User: The target is a toxin from an unclassified Streptomyces: MKFKLGWGRTRKHEWAQALQGLVLPNGDRTPEMLLREYVRQVRGNELVLSRDPLVASPGGPSGAWVTAGDTDLIWVHPAASGVQYGHIIGHEVGHMVNGDEPDPLDLATLFRMLQGICTHTDADLWERSMCRTDFSEERERRAEEFGYFAEEWLQRAPDSTPDLLSNMRNSLETRSAW

The starting minibinder is: MSEEEELEKALKELKELYEELKKKSPDDPRGRFMPALIKKVFEAFAEYTGDGGVDELAKAMLKAMD

The predicted pose of the binder on its target:
């Protein structure tokens, strides 16, 4: 699939705009911090992070986002650590920022996540029974691209300059990107 | 066993797991994510499989869940 130059420029602008209103705490600039602040400040929800190995399945995703009432629940594969953990988190934040529906995940994804529990049931039967899944390869690609954008964004603004100067420069950059 | 009966059995097993997990501490991340995921499976069956007993079973079980 081919994207025009305008698409790529417009997408990063929209992402920067979506994040410009966040009040970032002092301290480490990690995707997990971004997730916590975005959920709290923009979505207005409670956040639950899970590493439950019961959710992991062969061929299943490395991370997932579901909702329950006013709670966002994020699962990350228990084998993920370090940079991989952060990248998975950034991917899920990408779904939120892109306005993707948190629920339902496509049915094939749900079944792959639950196959470890219902081992007697044929995975193809699960898939056939729940309706054809509309493809979302583009949704996943966009969330992945956001993950890379977010990692870069977190390092740049504010950068190594004093907090006052960083805040002024960050504010000007988000306004000019408008 | 028919495919419908296999799915009904699987949904019943998921319902039992849901109830077991709900007994655990609500503050345990493992106790909160998997029940929410199971509930989404029931919502999907109630919405997507449409015809026959499996969707009705999923709807009935979903009403019994919080």
């Amino acid at each position: 699939m081919k994207f025009k130059l305008g698409w790529g420029r417009t997408r990063k602008h929209e992402w920067a705009q979506a994040l410009q209103g966040l009040v970032l705490p002092n301290g480490d600039r990690t995707p997990e911090m971004l997730l916590r602040e975005y959920v709290r400040q923009v979505r207005g929800n409670e956040l639950v992070l899970s590493r439950d190995p019961l959710v992991a399945s062969p061929g299943g995703p490395s991370g997932a986002w579901v909702t329950a009432g006013d709670t966002d629940l994020i699962w990350v594969h228990p084998a993920a650590s370090g940079v991989q953990y952060g990248h998975i988190i950034g991917h899920e934040v990408g779904h939120m920022v892109n306005g993707d529906e948190p629920d339902p995940l496509d049915l094939a994804t749900l079944f792959r996540m639950l196959q470890g529990i219902c081992t007697h049931t044929d995975a193809d039967l699960w898939e056939r029974s729940m309706c054809r899944t509309d493809f979302s390869e583009e949704r996943e690609r966009r969330a992945e691209e956001f993950g890379y954008f977010a990692e870069e964004w977190l390092q740049r603004a504010p950068d190594s300059t004093p907090d006052l100067l960083s805040n002024m420069r960050n504010s000007l950059e988000t306004r000019s990107a408008w | 066993m028919s495919e419908e009966e296999e799915l009904e059995k699987a949904l019943k097993e998921l319902k039992e797991l849901y109830e077991e997990l709900k007994k655990k501490s609500p503050d345990d991340p493992r106790g909160r994510f998997m029940p929410a995921l199971i509930k989404k499976v029931f919502e999907a069956f109630a919405e997507y499989t449409g015809d026959g007993g499996v969707d009705e079973l999923a709807k009935a079980m979903l009403k019994a869940m919080d």

Where do they meet?

Expert: The binder's first two helices cover a largely hydrophobic site, formed by the target's helical Val55, Leu107, Leu110, Leu114 and Trp126 and its strand residues Val48, Val66, Leu73 and Trp75. The target's Ser50, Asp52 and His120 offer polar partners. All structures and binding effects here are computed, not measured.

User: What does E3L+K9E do to the binder?

Expert: In helix 1, Glu3 touches target Leu125 and forms a salt bridge with Arg128, while Lys9 grazes target His120. Predicted binding is greatly reduced. No reliable pose emerges, and the lost charge pair is one possible cause.

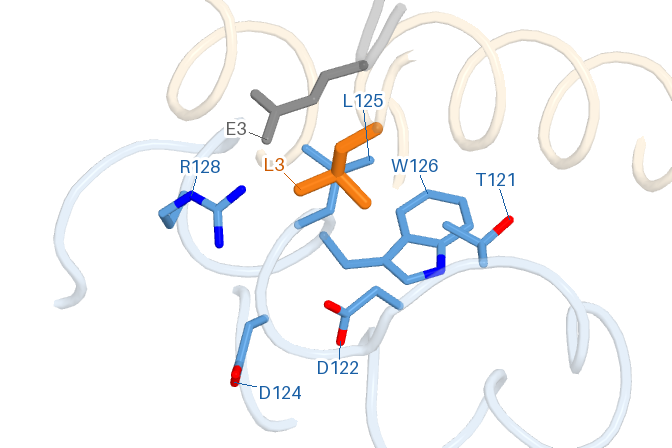
E3L overlaid on the earlier pose near target Leu125 and Arg128, with the old side chain gray, the new one orange and target residues blue. These views use one predicted model apiece and draw its polar contacts as dashes; a bond that most other predictions lack is treated as absent in the text.

User: And E3L+K9S+F45Y?

Expert: This also changes helix 2's Phe45, which rests on target Trp126, Ser129 and Met130. The design is far inferior by the score, with its placement uncertain. A hydroxyl may suit that greasy patch poorly, though E3L could also be responsible.

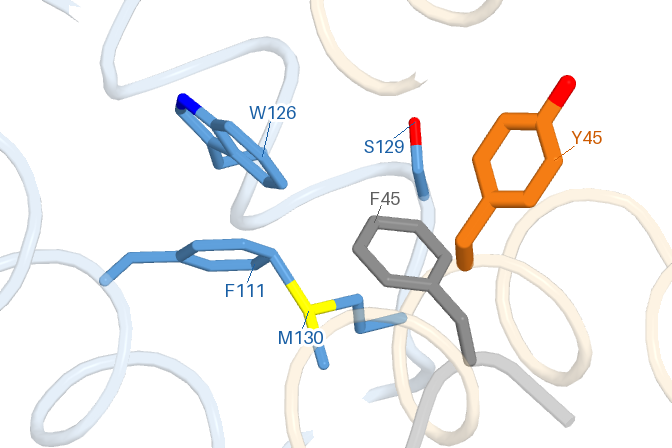
F45Y overlaid on the earlier pose beside target Trp126 and Met130.

User: What about A10D+L17F+R30K+L37F?

Expert: Ala10 meets target Trp126, Leu17 meets target Ile117, Arg30 brushes target Asp52, and Leu37 lies against target Leu110, Met113 and Leu114. The modelled interaction gets weaker. Without a dependable pose, buried charge and crowding are only guesses.

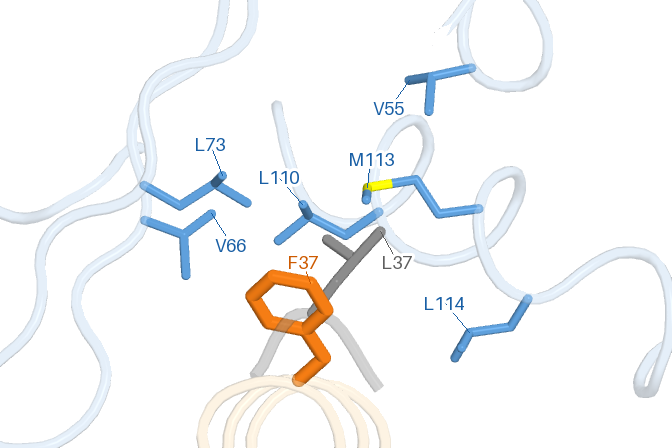
L37F among target Leu110, Met113 and Leu114.

User: How does M1P+R30S fare?

Expert: The binder's Met1 has no lasting contact, and Arg30 only skims target Asp52. Predicted binding is improved, making this the baseline for further substitutions. Ser30 lightly touches target Ser50 and Asp52, while binder Glu13 gains packing against target His120. A smaller residue may seat helix 2 better, but neither substitution is isolated.

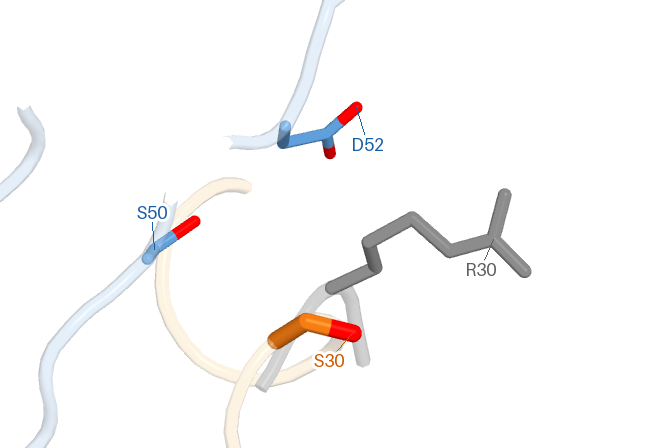
R30S beside target Ser50 and Asp52.

User: What happens with L14F+R32L+F45V?

Expert: Leu14 contacts target Leu114, Cys118 and Trp126. Arg32 pairs with target Glu46, touches Val48 and hydrogen-bonds to Thr71, while Phe45 covers the target's Trp126 patch. The modelled interaction gets much weaker, leaving no clear pose. Resizing two side chains around Trp126 may spoil their fit.

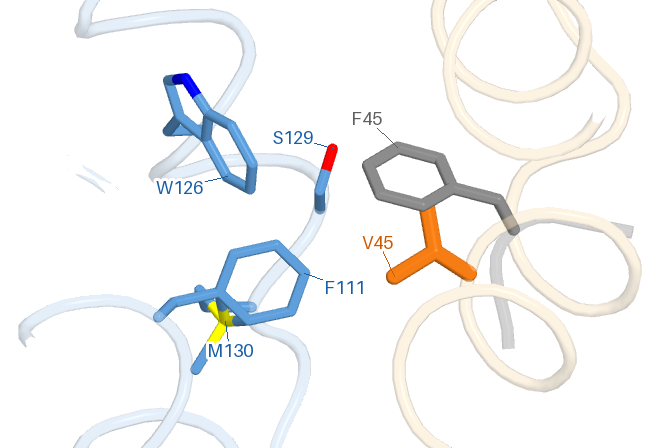
F45V near target Phe111, Trp126 and Met130.

User: And L11F+E13L+L37F?

Expert: Leu11 touches target Trp126, Glu13 hydrogen-bonds to target His120, and Leu37 sits on the target helix bearing Leu110. Predicted binding is sharply reduced. The pose is unreliable, but leucine cannot keep that side-chain hydrogen bond, and the rings may be too bulky.

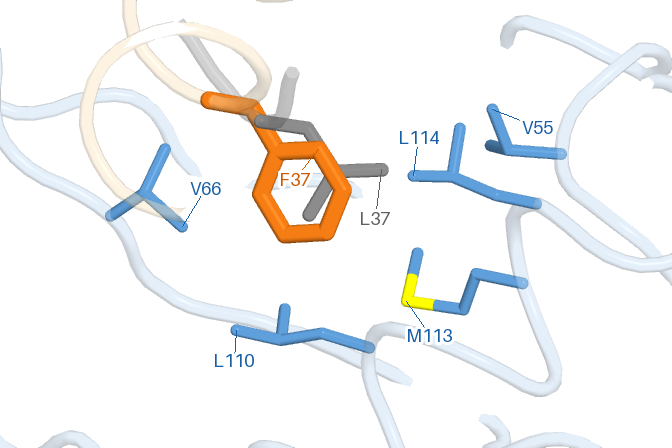
L37F overlaid on the earlier pose near target Val55, Leu110 and Met113.

User: What of A10Y+I38Y+Y48V?

Expert: Ala10 lies against target Cys118 and Trp126, Ile38 against target Leu114, and the loop residue Tyr48 against target Pro104, Leu107 and Cys131. By the score, this is far inferior. It cannot be placed with confidence, perhaps because the new tyrosines lack room.

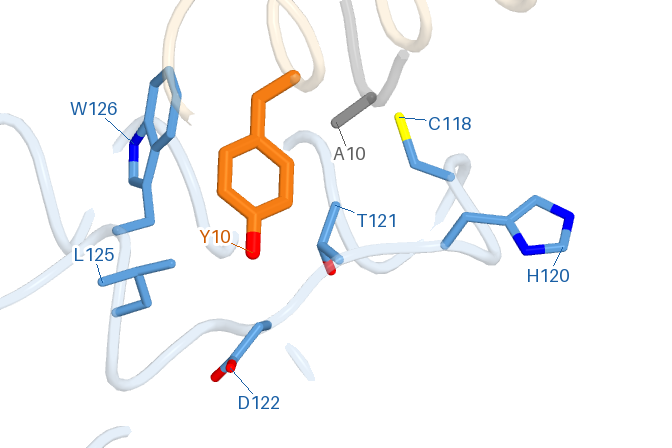
A10Y beside target Cys118 and Trp126.

User: How about S30N+R32L+A44K?

Expert: Along helix 2, Ser30 grazes target Ser50 and Asp52, Arg32 pairs with target Glu46, and Ala44 touches target Leu107. The modelled interaction gets stronger, and all three enter the baseline. Asn30 makes hydrogen bonds involving backbone atoms with target Ser50 and Arg51, Leu32 keeps target Val48, and Lys44 spans target Leu107 and Leu110, probably using its long hydrocarbon stem. These contacts may outweigh the lost salt bridge.

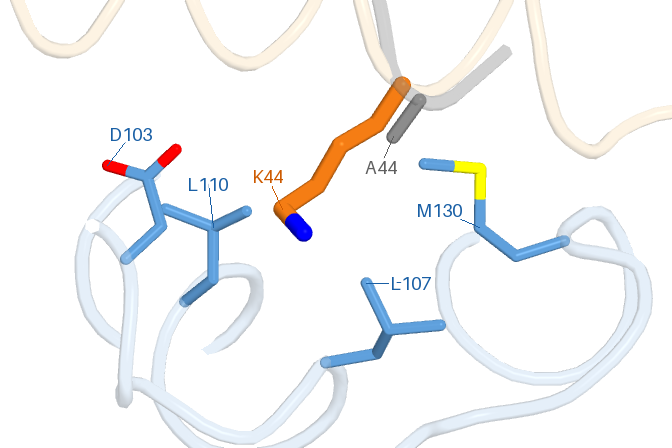
A44K near target Leu107 and Leu110.

User: What does F33W+L37K do?

Expert: Phe33 nestles among target residues including Val55, Val66, Leu73 and Trp75, and Leu37 meets target Leu110 and Met113. Predicted binding is greatly reduced, with no trustworthy pose. Tryptophan may overfill the pocket, and lysine would bring charge onto a nonpolar surface.

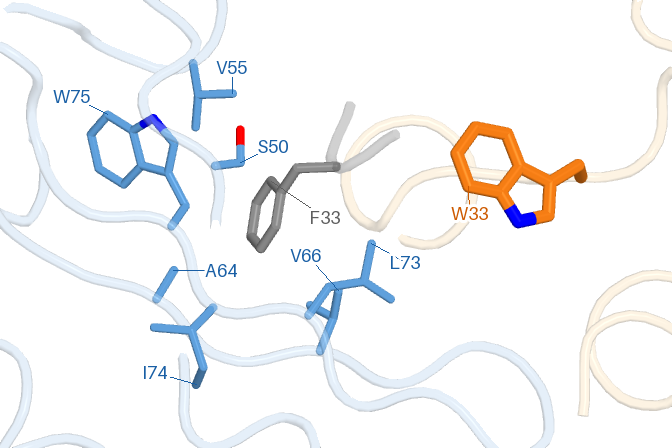
F33W overlaid on the earlier pose among target Val55, Val66, Leu73 and Trp75.

User: And E6I+E8K+M34R?

Expert: Glu6 touches target Leu125, Glu8 has no steady partner, and Met34 lies on target Leu54, Val55 and Ile117. The modelled interaction gets far weaker. All three make the binder more positive, but with the pose unresolved, contacts cannot explain the result.

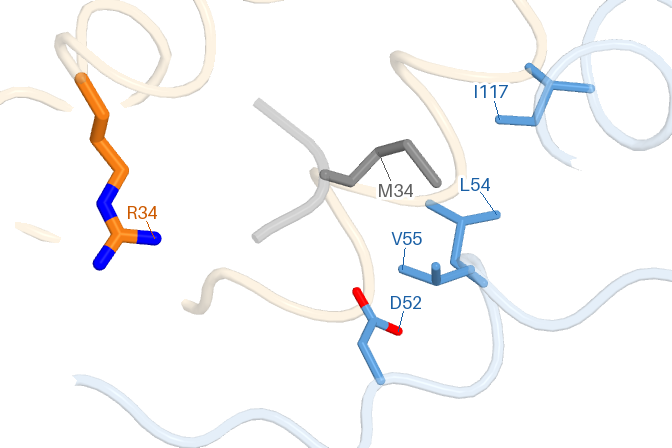
M34R overlaid on the earlier pose near target Asp52, Leu54 and Ile117.

User: What comes of A10S+V41L?

Expert: Ala10 contacts target Thr121 and Trp126, and Val41 contacts target Leu110 and Leu114. The design is inferior by the score. Ser10 hydrogen-bonds to target Thr121 and Leu41 also reaches target Leu107, Phe111 and Trp126, yet binder Leu14 loses Trp126. The larger side chains may gain contacts at their neighbours' expense.

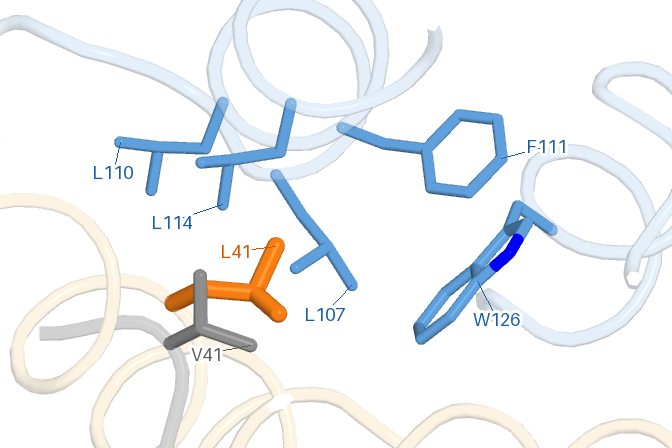
V41L among target Leu110, Phe111, Leu114 and Trp126.

User: How does E3M+E6I+M34R+V41T compare?

Expert: Glu3 pairs with target Arg128, and both glutamates touch target Leu125. Met34 covers the target's Leu54 patch, and Val41 its Leu110 and Leu114. Predicted binding is improved, giving a new baseline. Met3 meets target Ser129, Ile6 keeps target Leu125, and Thr41 touches target Phe111 and Leu114. Arg34 forms a salt bridge with target Asp52 while still lying along Leu54 and Ile117. That pairing plausibly helps, although E6I and M34R fare badly alongside E8K, so context matters.

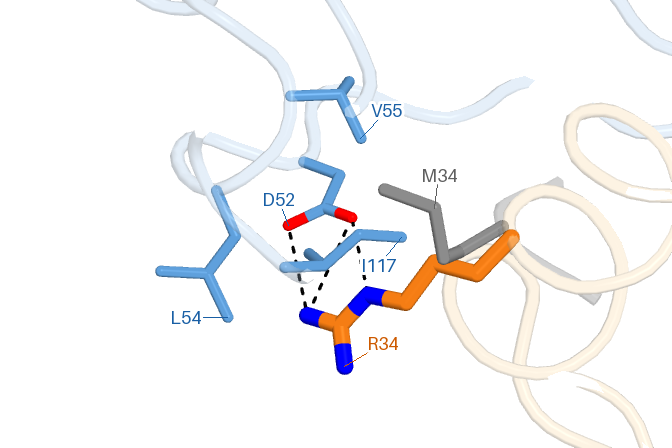
M34R beside target Asp52, Leu54 and Ile117.

User: What about K9N+L11V+L17A+R34M?

Expert: The binder's Lys9 and Leu11 now lack steady contacts, Leu17 touches target Ile117 and Cys118, and Arg34 pairs with target Asp52. The modelled interaction gets much weaker, and the placement is doubtful. Removing the salt bridge and shortening Leu17 could both contribute.

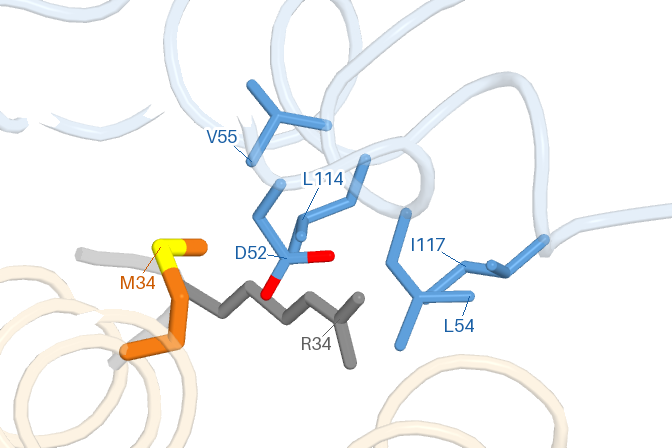
R34M near target Asp52, Leu54 and Ile117.

User: And K40M+M65V?

Expert: Lys40 rests against target Asp103 and Leu110, while Met65, in binder helix 3, has no stable contact. Predicted binding is reduced. Met40 adds target Val66 and Leu105, but binder Glu13 loses its hydrogen bond to target His120, which may offset the extra packing.

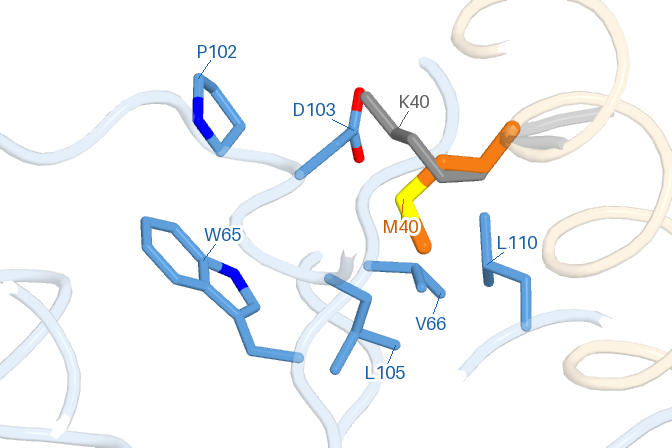
K40M among target Val66, Asp103, Leu105 and Leu110.

User: What happens with P35R+K40M+F45L?

Expert: The binder's Pro35 has no regular partner, Lys40 again meets target Asp103 and Leu110, and Phe45 now touches target Leu107, Phe111 and Trp126. This design is superior by the score and becomes the baseline. Met40 lies on target Val66, Leu105 and Leu110, Leu45 keeps only target Leu107, and Arg35 makes no steady contact. Methionine seems suited to that nonpolar patch, but K40M also appears in the previous design, so its packing alone cannot explain the gain.

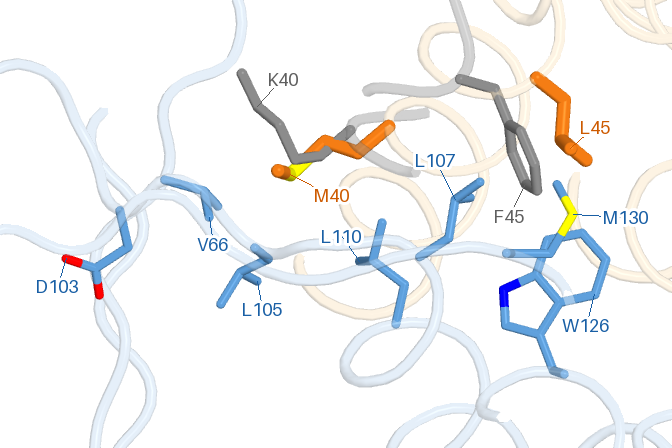
K40M and F45L near target Val66, Leu105, Leu107 and Leu110.

User: How about L17V+M65V?

Expert: Leu17 touches target Ile117, and binder Met65 remains off the interface. The modelled interaction gets stronger, so both substitutions are kept. Val17 still meets Ile117 and binder Val65 finds no steady partner, leaving the gain unexplained by contacts.

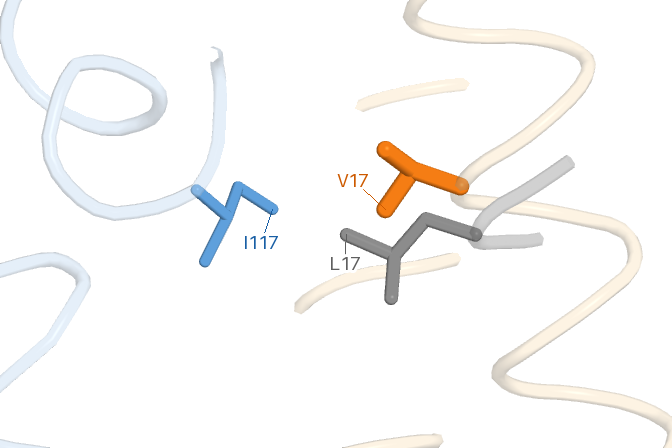
L17V beside target Ile117.

User: Which design is best overall?

Expert: That one, with predicted binding greatly improved over the start and a confidently modelled interface. It carries M1P+E3M+E6I+L17V+R30N+R32L+M34R+P35R+K40M+V41T+A44K+F45L+M65V, giving: PSMEEILEKALKELKEVYEELKKKSPDDPNGLFRRALIKMTFEKLAEYTGDGGVDELAKAMLKAVD

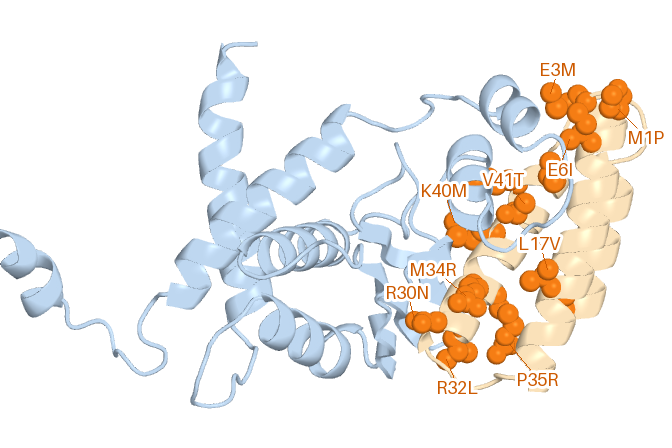
The final complex, with the target pale blue, the binder pale orange and side chains that differ from the start as orange spheres.

User: What does this target want from a binder?

Expert: The predictions favor a hydrophobic face on helix 2, with Phe33 in the pocket lined by target Val55, Val66, Leu73 and Trp75. Medium-sized nonpolar side chains flank it: Leu32 on target Val48, and Leu37, Ile38, Met40 and Leu45 along the target stretch from Leu105 to Leu114. Compact Thr41 meets target Phe111. From helix 1, aliphatic Ile6, Leu7, Leu14 and Val17 cover target Leu125, Phe111, Leu114 and Ile117, respectively.

Around that core, they favor matched polar groups: Glu13 hydrogen-bonding to target Thr119 and His120, Asn30 to target Ser50, and Arg34 pairing with target Asp52. They disfavor designs that enlarge binder Ala10, Leu14, Phe33 or Ile38, put a ring or charge at position 37, or remove Glu13's polar group. Because these substitutions all come in combinations, each single-position preference remains an inference.